Side-chain replacements in a minibinder for a STAS domain protein

The target is a STAS domain-containing protein from a Phycisphaerae bacterium.

Target sequence: MSMTAQATKACQLQQGLLKIRPSGPRLSDREASILASKVGSIMRERGKSVKRLELDLSEVYTMSITALGMCLEFERMAKERKVPLVLHDVSEPICEVLRLLRLDRLLGGTPKPRPWSIRRRRAA

Starting binder sequence: MNLENRFFLRFLKYFVRVLGKDHPKLKKEFEKVLKNKEESEEELSKAFMKIISEYIKDDKEADEIKKLFKHFYPPP

The predicted pose of the binder on its target:
């Protein structure tokens, strides 16, 4: 099965919910790029039908930096159409990364306190 | 430039914006690195980690941020 066919199965639009479920355990740069392209096509062609985007990370243990860029692109697409993007079944290591990046709003529910304490300091 | 590189750079630009909100000198250092888009993703990640080590004094916080670059780069 080609990567494009796998990406087509990973994206399902039903009753206004666009559910995106990447393969794991590592969300690779190649898969992230193909998924971003497929989701982009769906949003262009059937975006009026989309009421909610859901990124299901239940099979994903780690993500690349490129995959995090994919998440930012999904957020942009969702904001453009004024629909929510929610991440589902996110592992704790990825949750920690999202909190660090001030993306914990994507986890849904009450935001947890950020442990990120970047201190202002004078340059040397 | 391939599609993976575009999303890598998109993330780096977002990362710079988030950290730069309260740290304009840190933002400038990252922006200097981003001007050389001919460097590999590995070289960009190493340069970012060096800047993080130089400017963030809390070792635990710096280590957590640097893990982002080590743990997620290179992709599997």
């Amino acid at each position: 099965m080609s990567m494009t066919a796998q990406a087509t199965k990973a994206c399902q639009l039903q009753q206004g919910l666009l559910k995106i479920r990447p393969s794991g355990p590592r969300l690779s740069d190649r898969e992230a790029s193909i998924l971003a392209s497929k989701v982009g096509s769906i949003m262009r062609e059937r975006g009026k039908s989309v009421k909610r985007l859901e990124l299901d990370l239940s099979e994903v243990y780690t993500m690349s930096i490129t995959a995090l860029g994919m998440c930012l692109e999904f957020e942009r697409m969702a904001k453009e159409r004024k629909v929510p993007l929610v991440l589902h079944d996110v592992s704790e290591p990825i949750c920690e990364v999202l909190r660090l990046l001030r993306l914990d709003r994507l986890l849904g529910g009450t935001p947890k306190p950020r442990p990120w304490s970047i201190r202002r300091r004078r340059a040397a | 430039m391939n599609l993976e590189n575009r999303f890598f750079l998109r993330f780096l630009k977002y990362f710079v914006r988030v950290l730069g909100k309260d740290h304009p000198k840190l933002k400038k250092e990252f922006e200097k690195v981003l001007k050389n888009k001919e460097e590999s993703e590995e070289e960009l990640s190493k340069a970012f980690m060096k800047i993080i080590s130089e400017y963030i004094k809390d070792d635990k916080e710096a280590d957590e941020i640097k893990k982002l670059f080590k743990h997620f780069y290179p992709p599997p």

Every structure and outcome here is computed, so each verdict reflects a predicted interface and not a measurement.

Step 1 makes the replacement Leu12His in the binder's first helix, which is predicted to make it bind the target worse. Neither side chain touches the target steadily, but the binder shifts, and its Leu19 and His23 lose contact with target Trp116 and Ile118. Leucine may help hold the binder's own fold together in a way that polar histidine cannot. The starting design stays.

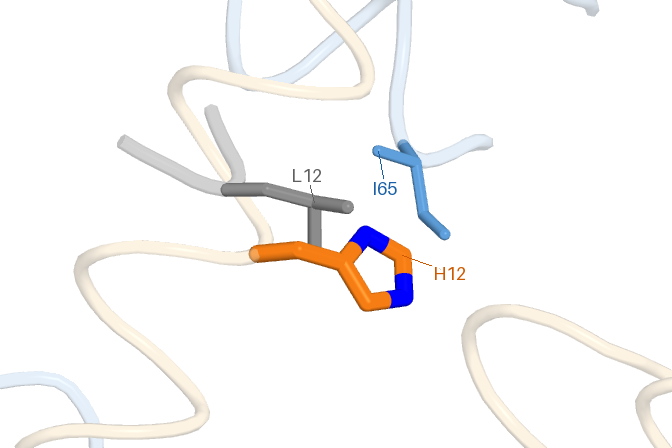
Leu12His near target Ile65, with the old side chain in gray, the new one in orange and the target's residues in blue. The close-ups each come from a single predicted structure, whose polar contacts are dashed; a bond that most other predictions lack is treated as absent in the text.

Step 2 combines Phe15Leu, Ile52Val and His71Phe, and the predicted affinity moves downward. In the binder's terminal loop, Phe71 finds new contacts, including target Met63, Pro93 and Val97. In the first helix, however, the smaller Leu15 no longer reaches target Leu101, and binder Tyr14 loses target Leu72 and Leu103 as the pose shifts. Position 52 makes no steady contact either way. The blame cannot be divided, and all three are dropped.

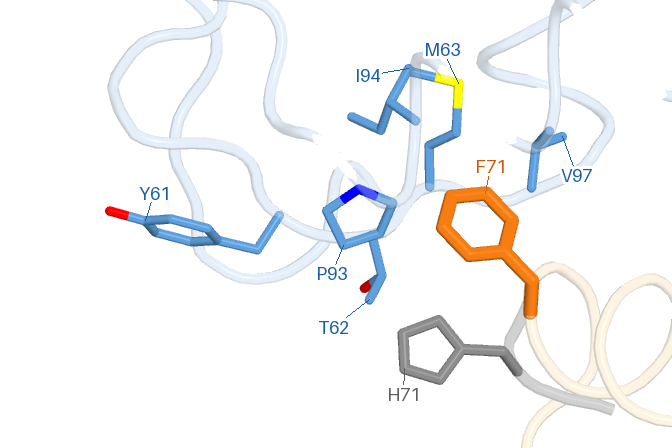
His71Phe among target Tyr61, Thr62, Met63, Pro93, Ile94 and Val97.

Step 3 introduces Phe11Tyr, and what you get is a steep decline in predicted binding. Binder Phe11, in the first helix, rests against target Ile65, Leu68 and Leu101, whereas the variant cannot be placed on the target with confidence. Tyrosine adds only a hydroxyl, which suggests that this hydrophobic patch has no room or no hydrogen-bond partner for it. Phe11 stays.

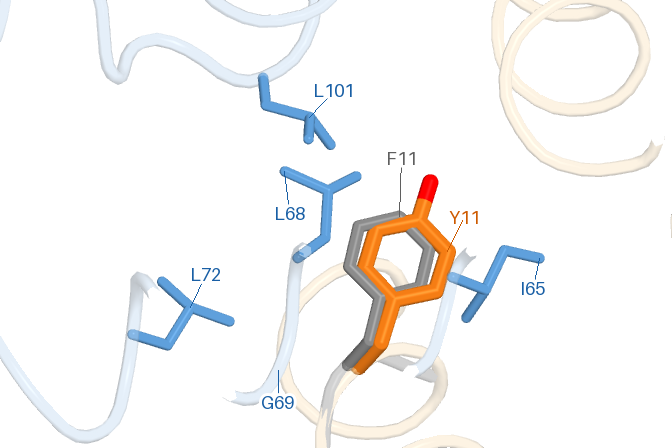
Phe11Tyr with target Ile65, Leu68, Gly69, Leu72 and Leu101.

Step 4 brings together Phe11Lys, Phe15Tyr and Phe69Ala, and the binder is predicted to bind much worse. No reliable complex emerges. All three phenylalanines lie against hydrophobic target residues, with Phe15 on Leu101 and Phe69, from the fourth helix, on Ile65. Adding charge, adding polarity and removing bulk could each do harm here, and none is kept.

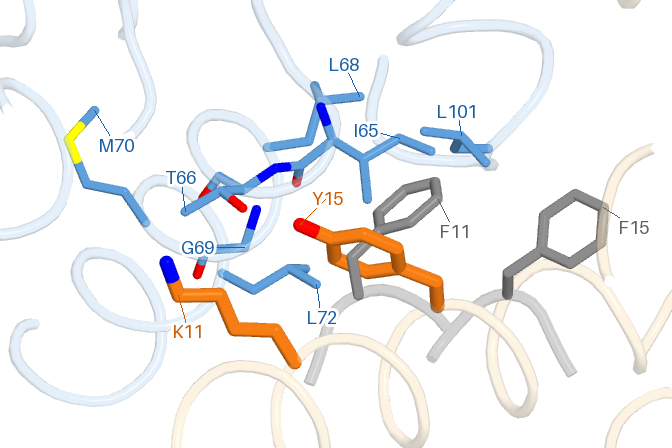
Phe11Lys and Phe15Tyr laid onto the earlier pose, near target Ile65, Leu68, Leu72 and Leu101.

Under Asp22Glu, in step 5, the predicted affinity hardly moves. Asp22, at the end of the binder's first helix, only grazes target Arg102, while the longer glutamate forms a salt bridge with it. An exposed charge pair competes with water, which may be why it adds so little. The starting design remains the best design so far.

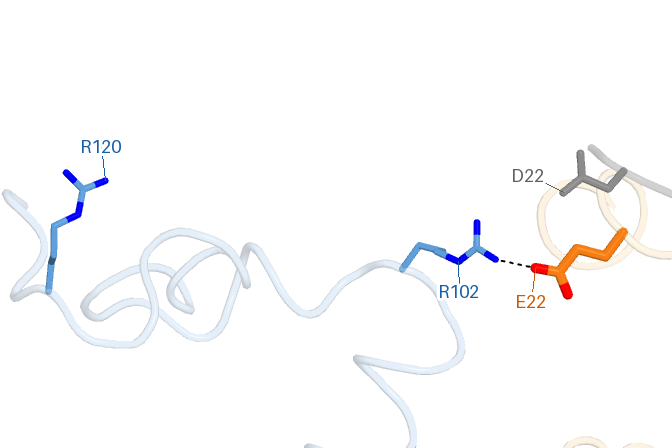
Asp22Glu with target Arg102 and Arg120.

Step 6 introduces Phe7Leu in the first helix and yields an improvement in predicted binding. Phenylalanine lies across target Ser33, Ala36, Thr66, Gly69 and Glu73. Leucine keeps Ala36, Thr66 and Gly69 and adds Met70. The binder shifts, bringing its Leu3 against target Ser37 while giving up contacts with target Trp116, Ser117 and Ile118. A medium-sized aliphatic side chain may let the helix settle better than a rigid ring does. This becomes the best design so far.

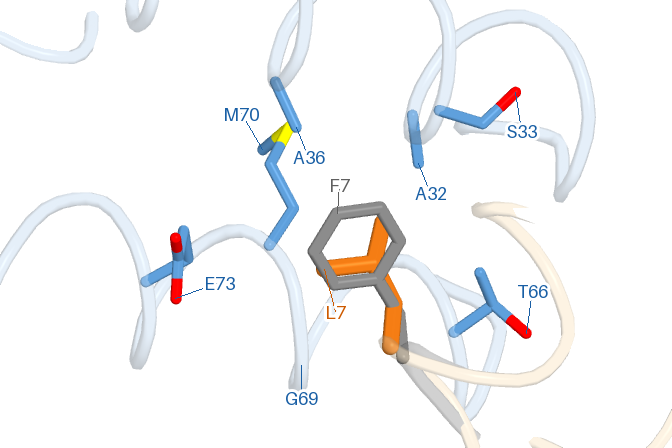
Phe7Leu with target Ser33, Ala36, Thr66, Gly69, Met70 and Glu73.

Step 7 adds Arg10Gln, Phe11Asp and Leu68Ile, which are predicted to make binding much worse. The variant has no dependable placement. Glutamine cannot keep binder Arg10's salt bridge to target Glu73, aspartate brings a charge to the hydrophobic patch, and isoleucine reshapes a fourth-helix contact with target Val97 and Leu101. Step 3 makes position 11 the leading suspect, though it is not isolated here. The set is discarded.

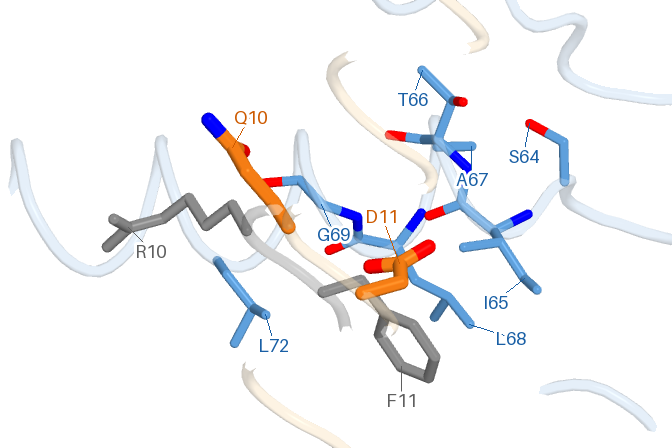
Phe11Asp and Arg10Gln laid onto the earlier pose, near target Ile65, Leu68, Gly69 and Leu72.

Under His71Asp, in step 8, the predicted affinity rises. Histidine in the binder's terminal loop only brushes target Thr62, Pro93 and Val97, whereas aspartate forms a salt bridge with target Arg26. The negative charge plausibly gives a loosely engaged loop a definite partner. Asp71 joins Leu7 in the best design so far.

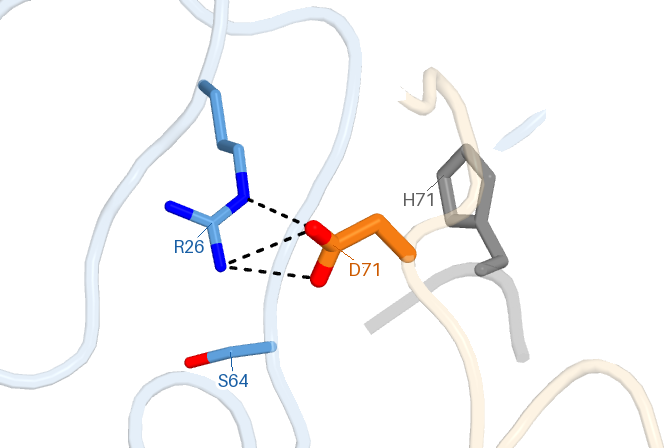
His71Asp near target Arg26 and Ser64, with the old binder laid onto the new pose.

Step 9 introduces Glu4Trp, with no real shift in predicted binding. Glu4, early in the first helix, touches target Asp29 and hydrogen-bonds to target Ser33 through its backbone. Tryptophan finds no lasting contact. Binder Asn5 picks up a hydrogen bond to Ser33, while Asp71 loses its salt bridge. A large ring seems to offer little without a surface to rest on, and Glu4 stays.

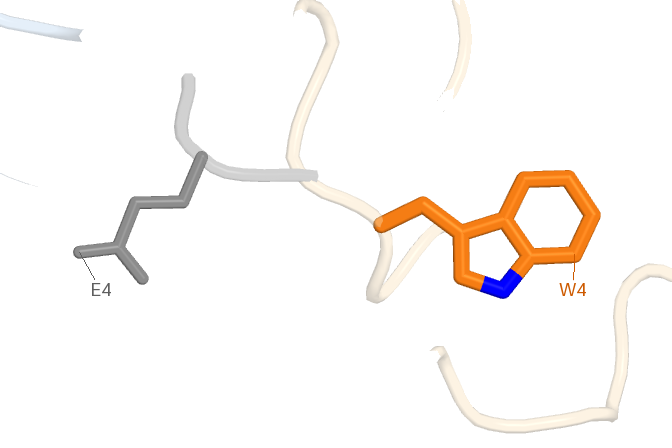
Glu4Trp with the old binder laid onto the new pose and no target residue close enough to draw.

Step 10 makes Leu3Ser, Phe11Glu and Val18Tyr together, and the binder is expected to bind far worse. No confident complex is predicted. Serine shortens the side chain that meets target Ser33 and Ser37, and tyrosine enlarges the one beside target Arg102. Glutamate again puts a charge at position 11, a likely but unproven cause. None is carried forward.

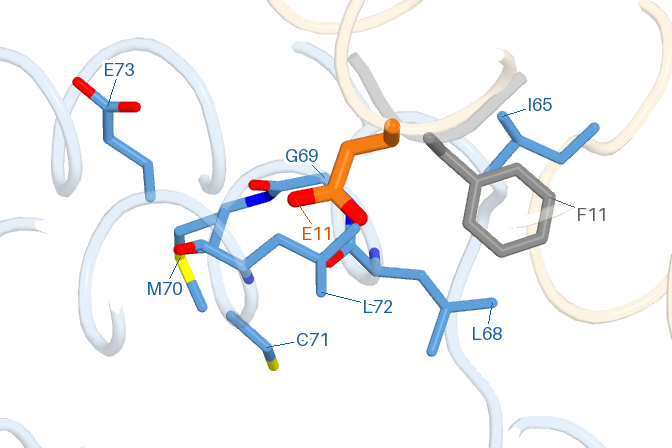
Phe11Glu laid onto the earlier pose, near target Ile65, Leu68, Gly69 and Leu72.

Under Asp22Asn, in step 11, the computed affinity stays about level. In the best design so far, binder Asp22 does form a salt bridge with target Arg102, and neutral asparagine lets it go. Together with step 5, this suggests that the pairing matters little whether it is made or broken. Asp22 stays.

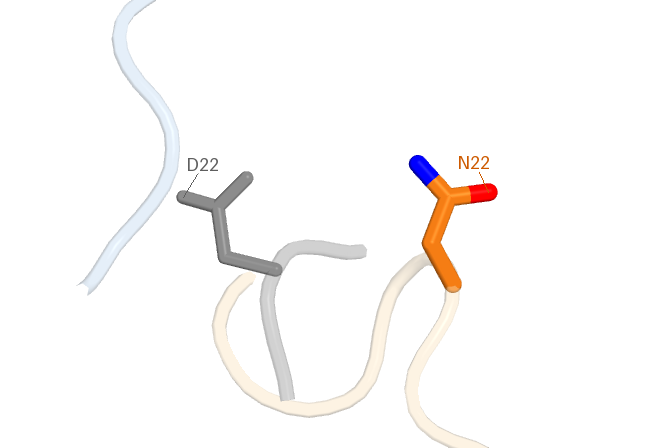
Asp22Asn with the old binder laid onto the new pose and no target residue near enough to show.

Step 12 introduces Glu4Leu, Lys21Glu and Phe72Leu, and predicted binding is essentially unchanged. Leu4 gives up the contacts with target Asp29 and Ser33, while Glu21, late in the first helix, forms a salt bridge with target Arg102. Loop residue Phe72, well engaged in the starting design, now has no steady partner, and neither does leucine. The effects may be small or may cancel, and the set is left behind.

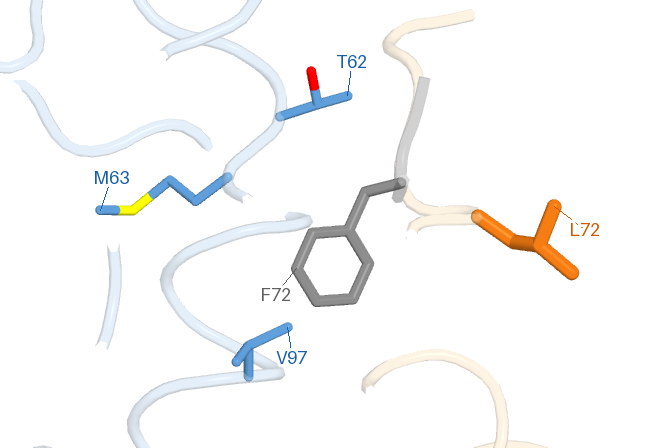
Phe72Leu near target Thr62, Met63 and Val97.

Step 13 combines Phe11Tyr, Tyr14Lys and Tyr73Ala, which are predicted to weaken binding greatly. In a shifted pose, Tyr11 still meets target Ile65, Leu68 and Leu101 but loses Leu72. Lys14 stays against target Leu72 and Leu103 but lacks tyrosine's packing and hydrogen bond at Leu101. Ala73, in the loop, merely grazes target Thr62. Phe11Tyr was damaging alone, so the others' share is unclear. All are dropped.

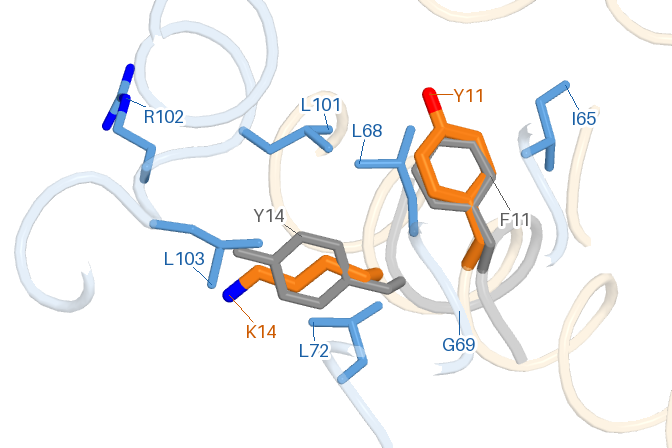
Phe11Tyr and Tyr14Lys with target Ile65, Leu68, Leu72, Leu101 and Leu103.

Under Phe72Tyr, in step 14, the predicted affinity holds about steady. Unlike the phenylalanine, tyrosine hydrogen-bonds to target Asp29 and touches target Ile65. The hydroxyl that is so costly at position 11 is tolerated in this loop, perhaps because it has a polar partner. The added contacts bring no clear advantage, and the replacement is not kept.

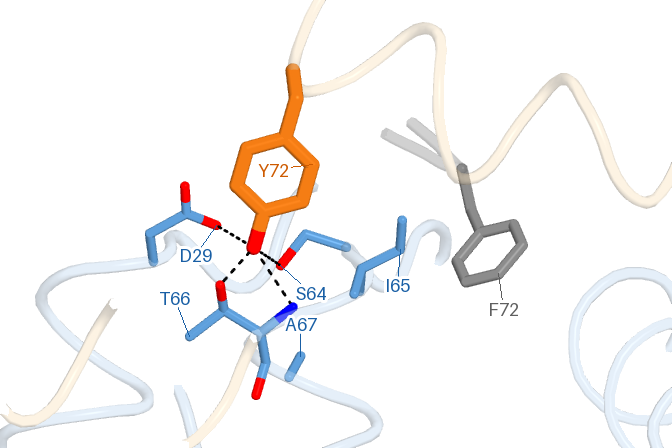
Phe72Tyr near target Asp29, Ser64 and Ile65, with the old binder laid onto the new pose.

Step 15 introduces Leu3Ile, Val18Leu and Phe72Glu, and the result is an improvement in predicted binding. Ile3 keeps target Ser33 but loses Ser37. Where Val18 touches target Arg102, the longer leucine also reaches Leu101 and Trp116. Glu72 lies against target Ser64 and forms a salt bridge with Arg26, while binder Asp71 and Asp22 lose their bridges. Wider hydrophobic cover and a repositioned charge are both plausible contributors, but neither is tested alone. All three enter the best design so far.

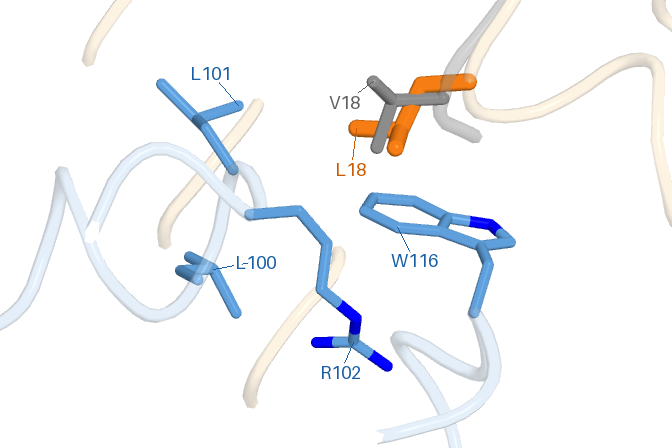
Val18Leu with target Leu100, Leu101, Arg102 and Trp116.

Step 16 makes Leu12His on this new background, and the binder is predicted to bind far worse. Histidine now touches target Ile65, which leucine does not, while binder Glu4 loses its hydrogen bond to target Ser33 and binder Glu61 leaves target Leu100. These modest changes do not account for so large a fall. As in step 1, disturbed packing within the binder is a possible cause. Leu12 stays.

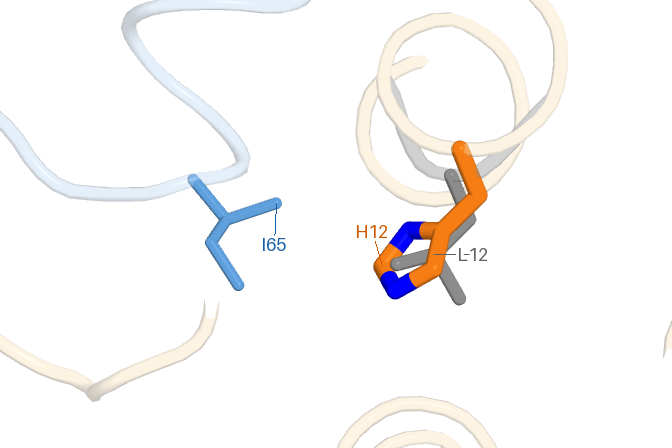
Leu12His beside target Ile65.

Under Tyr14His, Lys21Glu and Glu61Leu, in step 17, the predicted affinity drops. His14 keeps target Leu72, Leu103 and the hydrogen bond to the Leu101 backbone, but loses the one to the Arg102 backbone. Glu21 pairs with Arg102, and fourth-helix position 61 trades target Leu100 for Trp116. The bridge to target Arg26 passes back to binder Asp71. Histidine's shorter reach may matter, though the combination leaves this open. The set is dropped.

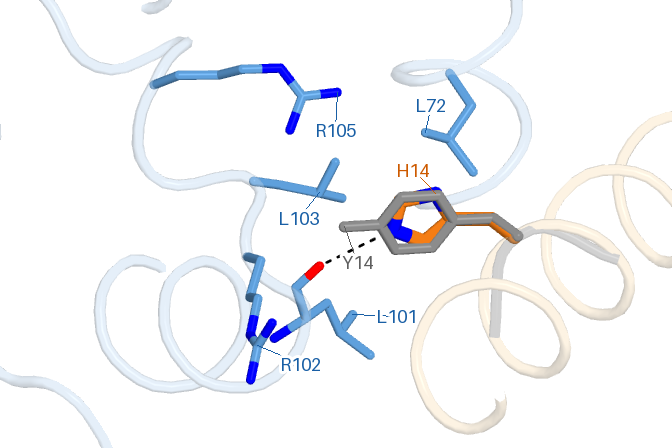
Tyr14His with target Leu72, Leu101, Arg102, Leu103 and Arg105.

Step 18 introduces Leu7Val and brings a decline in predicted binding. Valine keeps target Thr66, Gly69 and Met70 but no longer reaches Ala32, Ala36 or Glu73. Read with step 6, this suggests a site with a preferred size, where phenylalanine is too bulky and valine too short. Valine is also less suited to a helix. Leu7 stays.

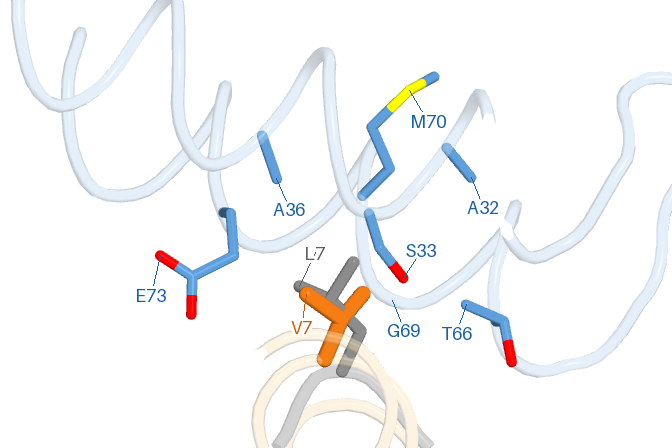
Leu7Val with target Ala32, Ala36, Thr66, Gly69, Met70 and Glu73.

Step 19 combines Leu12His, His23Asp and Glu38Ser, which are predicted to make binding much worse. The variant cannot be positioned reliably. None of the original residues touches the target steadily, so lost direct contacts offer no explanation. Leu12His has already done harm alone and could be responsible without the two loop replacements. None is kept.

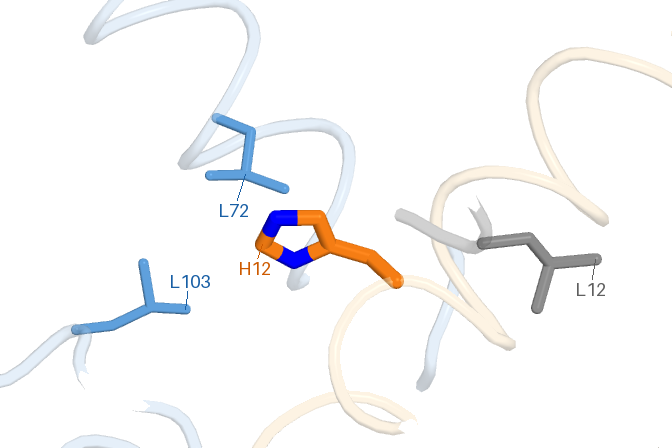
Leu12His laid onto the earlier pose, with target Leu72 and Leu103.

The best design overall comes from step 15 and carries Leu3Ile, Phe7Leu, Val18Leu, His71Asp and Phe72Glu. It is predicted to bind far better than the starting design, and its interface is modelled with confidence.

Final binder sequence: MNIENRLFLRFLKYFVRLLGKDHPKLKKEFEKVLKNKEESEEELSKAFMKIISEYIKDDKEADEIKKLFKDEYPPP

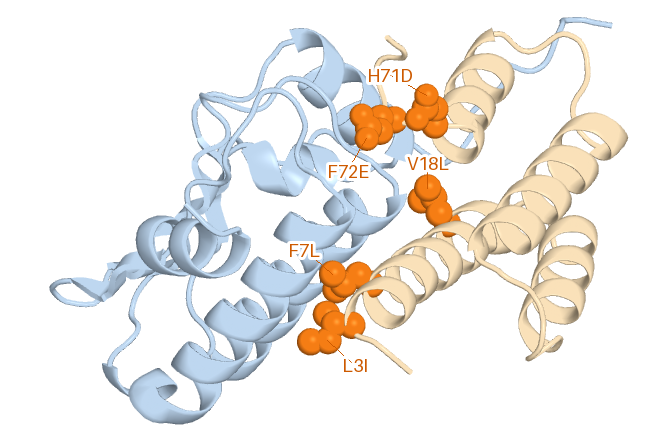
The final complex, with the target in pale blue, the binder in pale orange and the side chains that differ from the start as orange spheres.

For this target, the predictions favor a helix that lays well-fitted hydrophobic side chains along one face. Binder position 11 wants phenylalanine against target Ile65, Leu68, Leu72 and Leu101, and position 7 wants leucine near target Ala36, Gly69 and Met70. With less direct evidence, they favor Tyr14 for combining packing with hydrogen bonds to the target's backbone, and Phe15 and Leu18 for covering target Leu101. Binder Phe8 and Phe69 add hydrophobic contact at target Ile65.

Around this core, the predictions favor an acidic side chain at binder position 71 or 72, within reach of target Arg26. Binder Arg6 and Arg10 pair with target Glu73 in the final model, although neither is tested alone. Salt bridges to target Arg102 and large hydrophobic side chains at position 4 bring no evident gain. The changes to avoid are a hydroxyl or, probably, a charge at position 11, a side chain much larger or smaller than leucine at position 7, and histidine in place of Leu12, a residue that appears to matter even without steady contact with the target.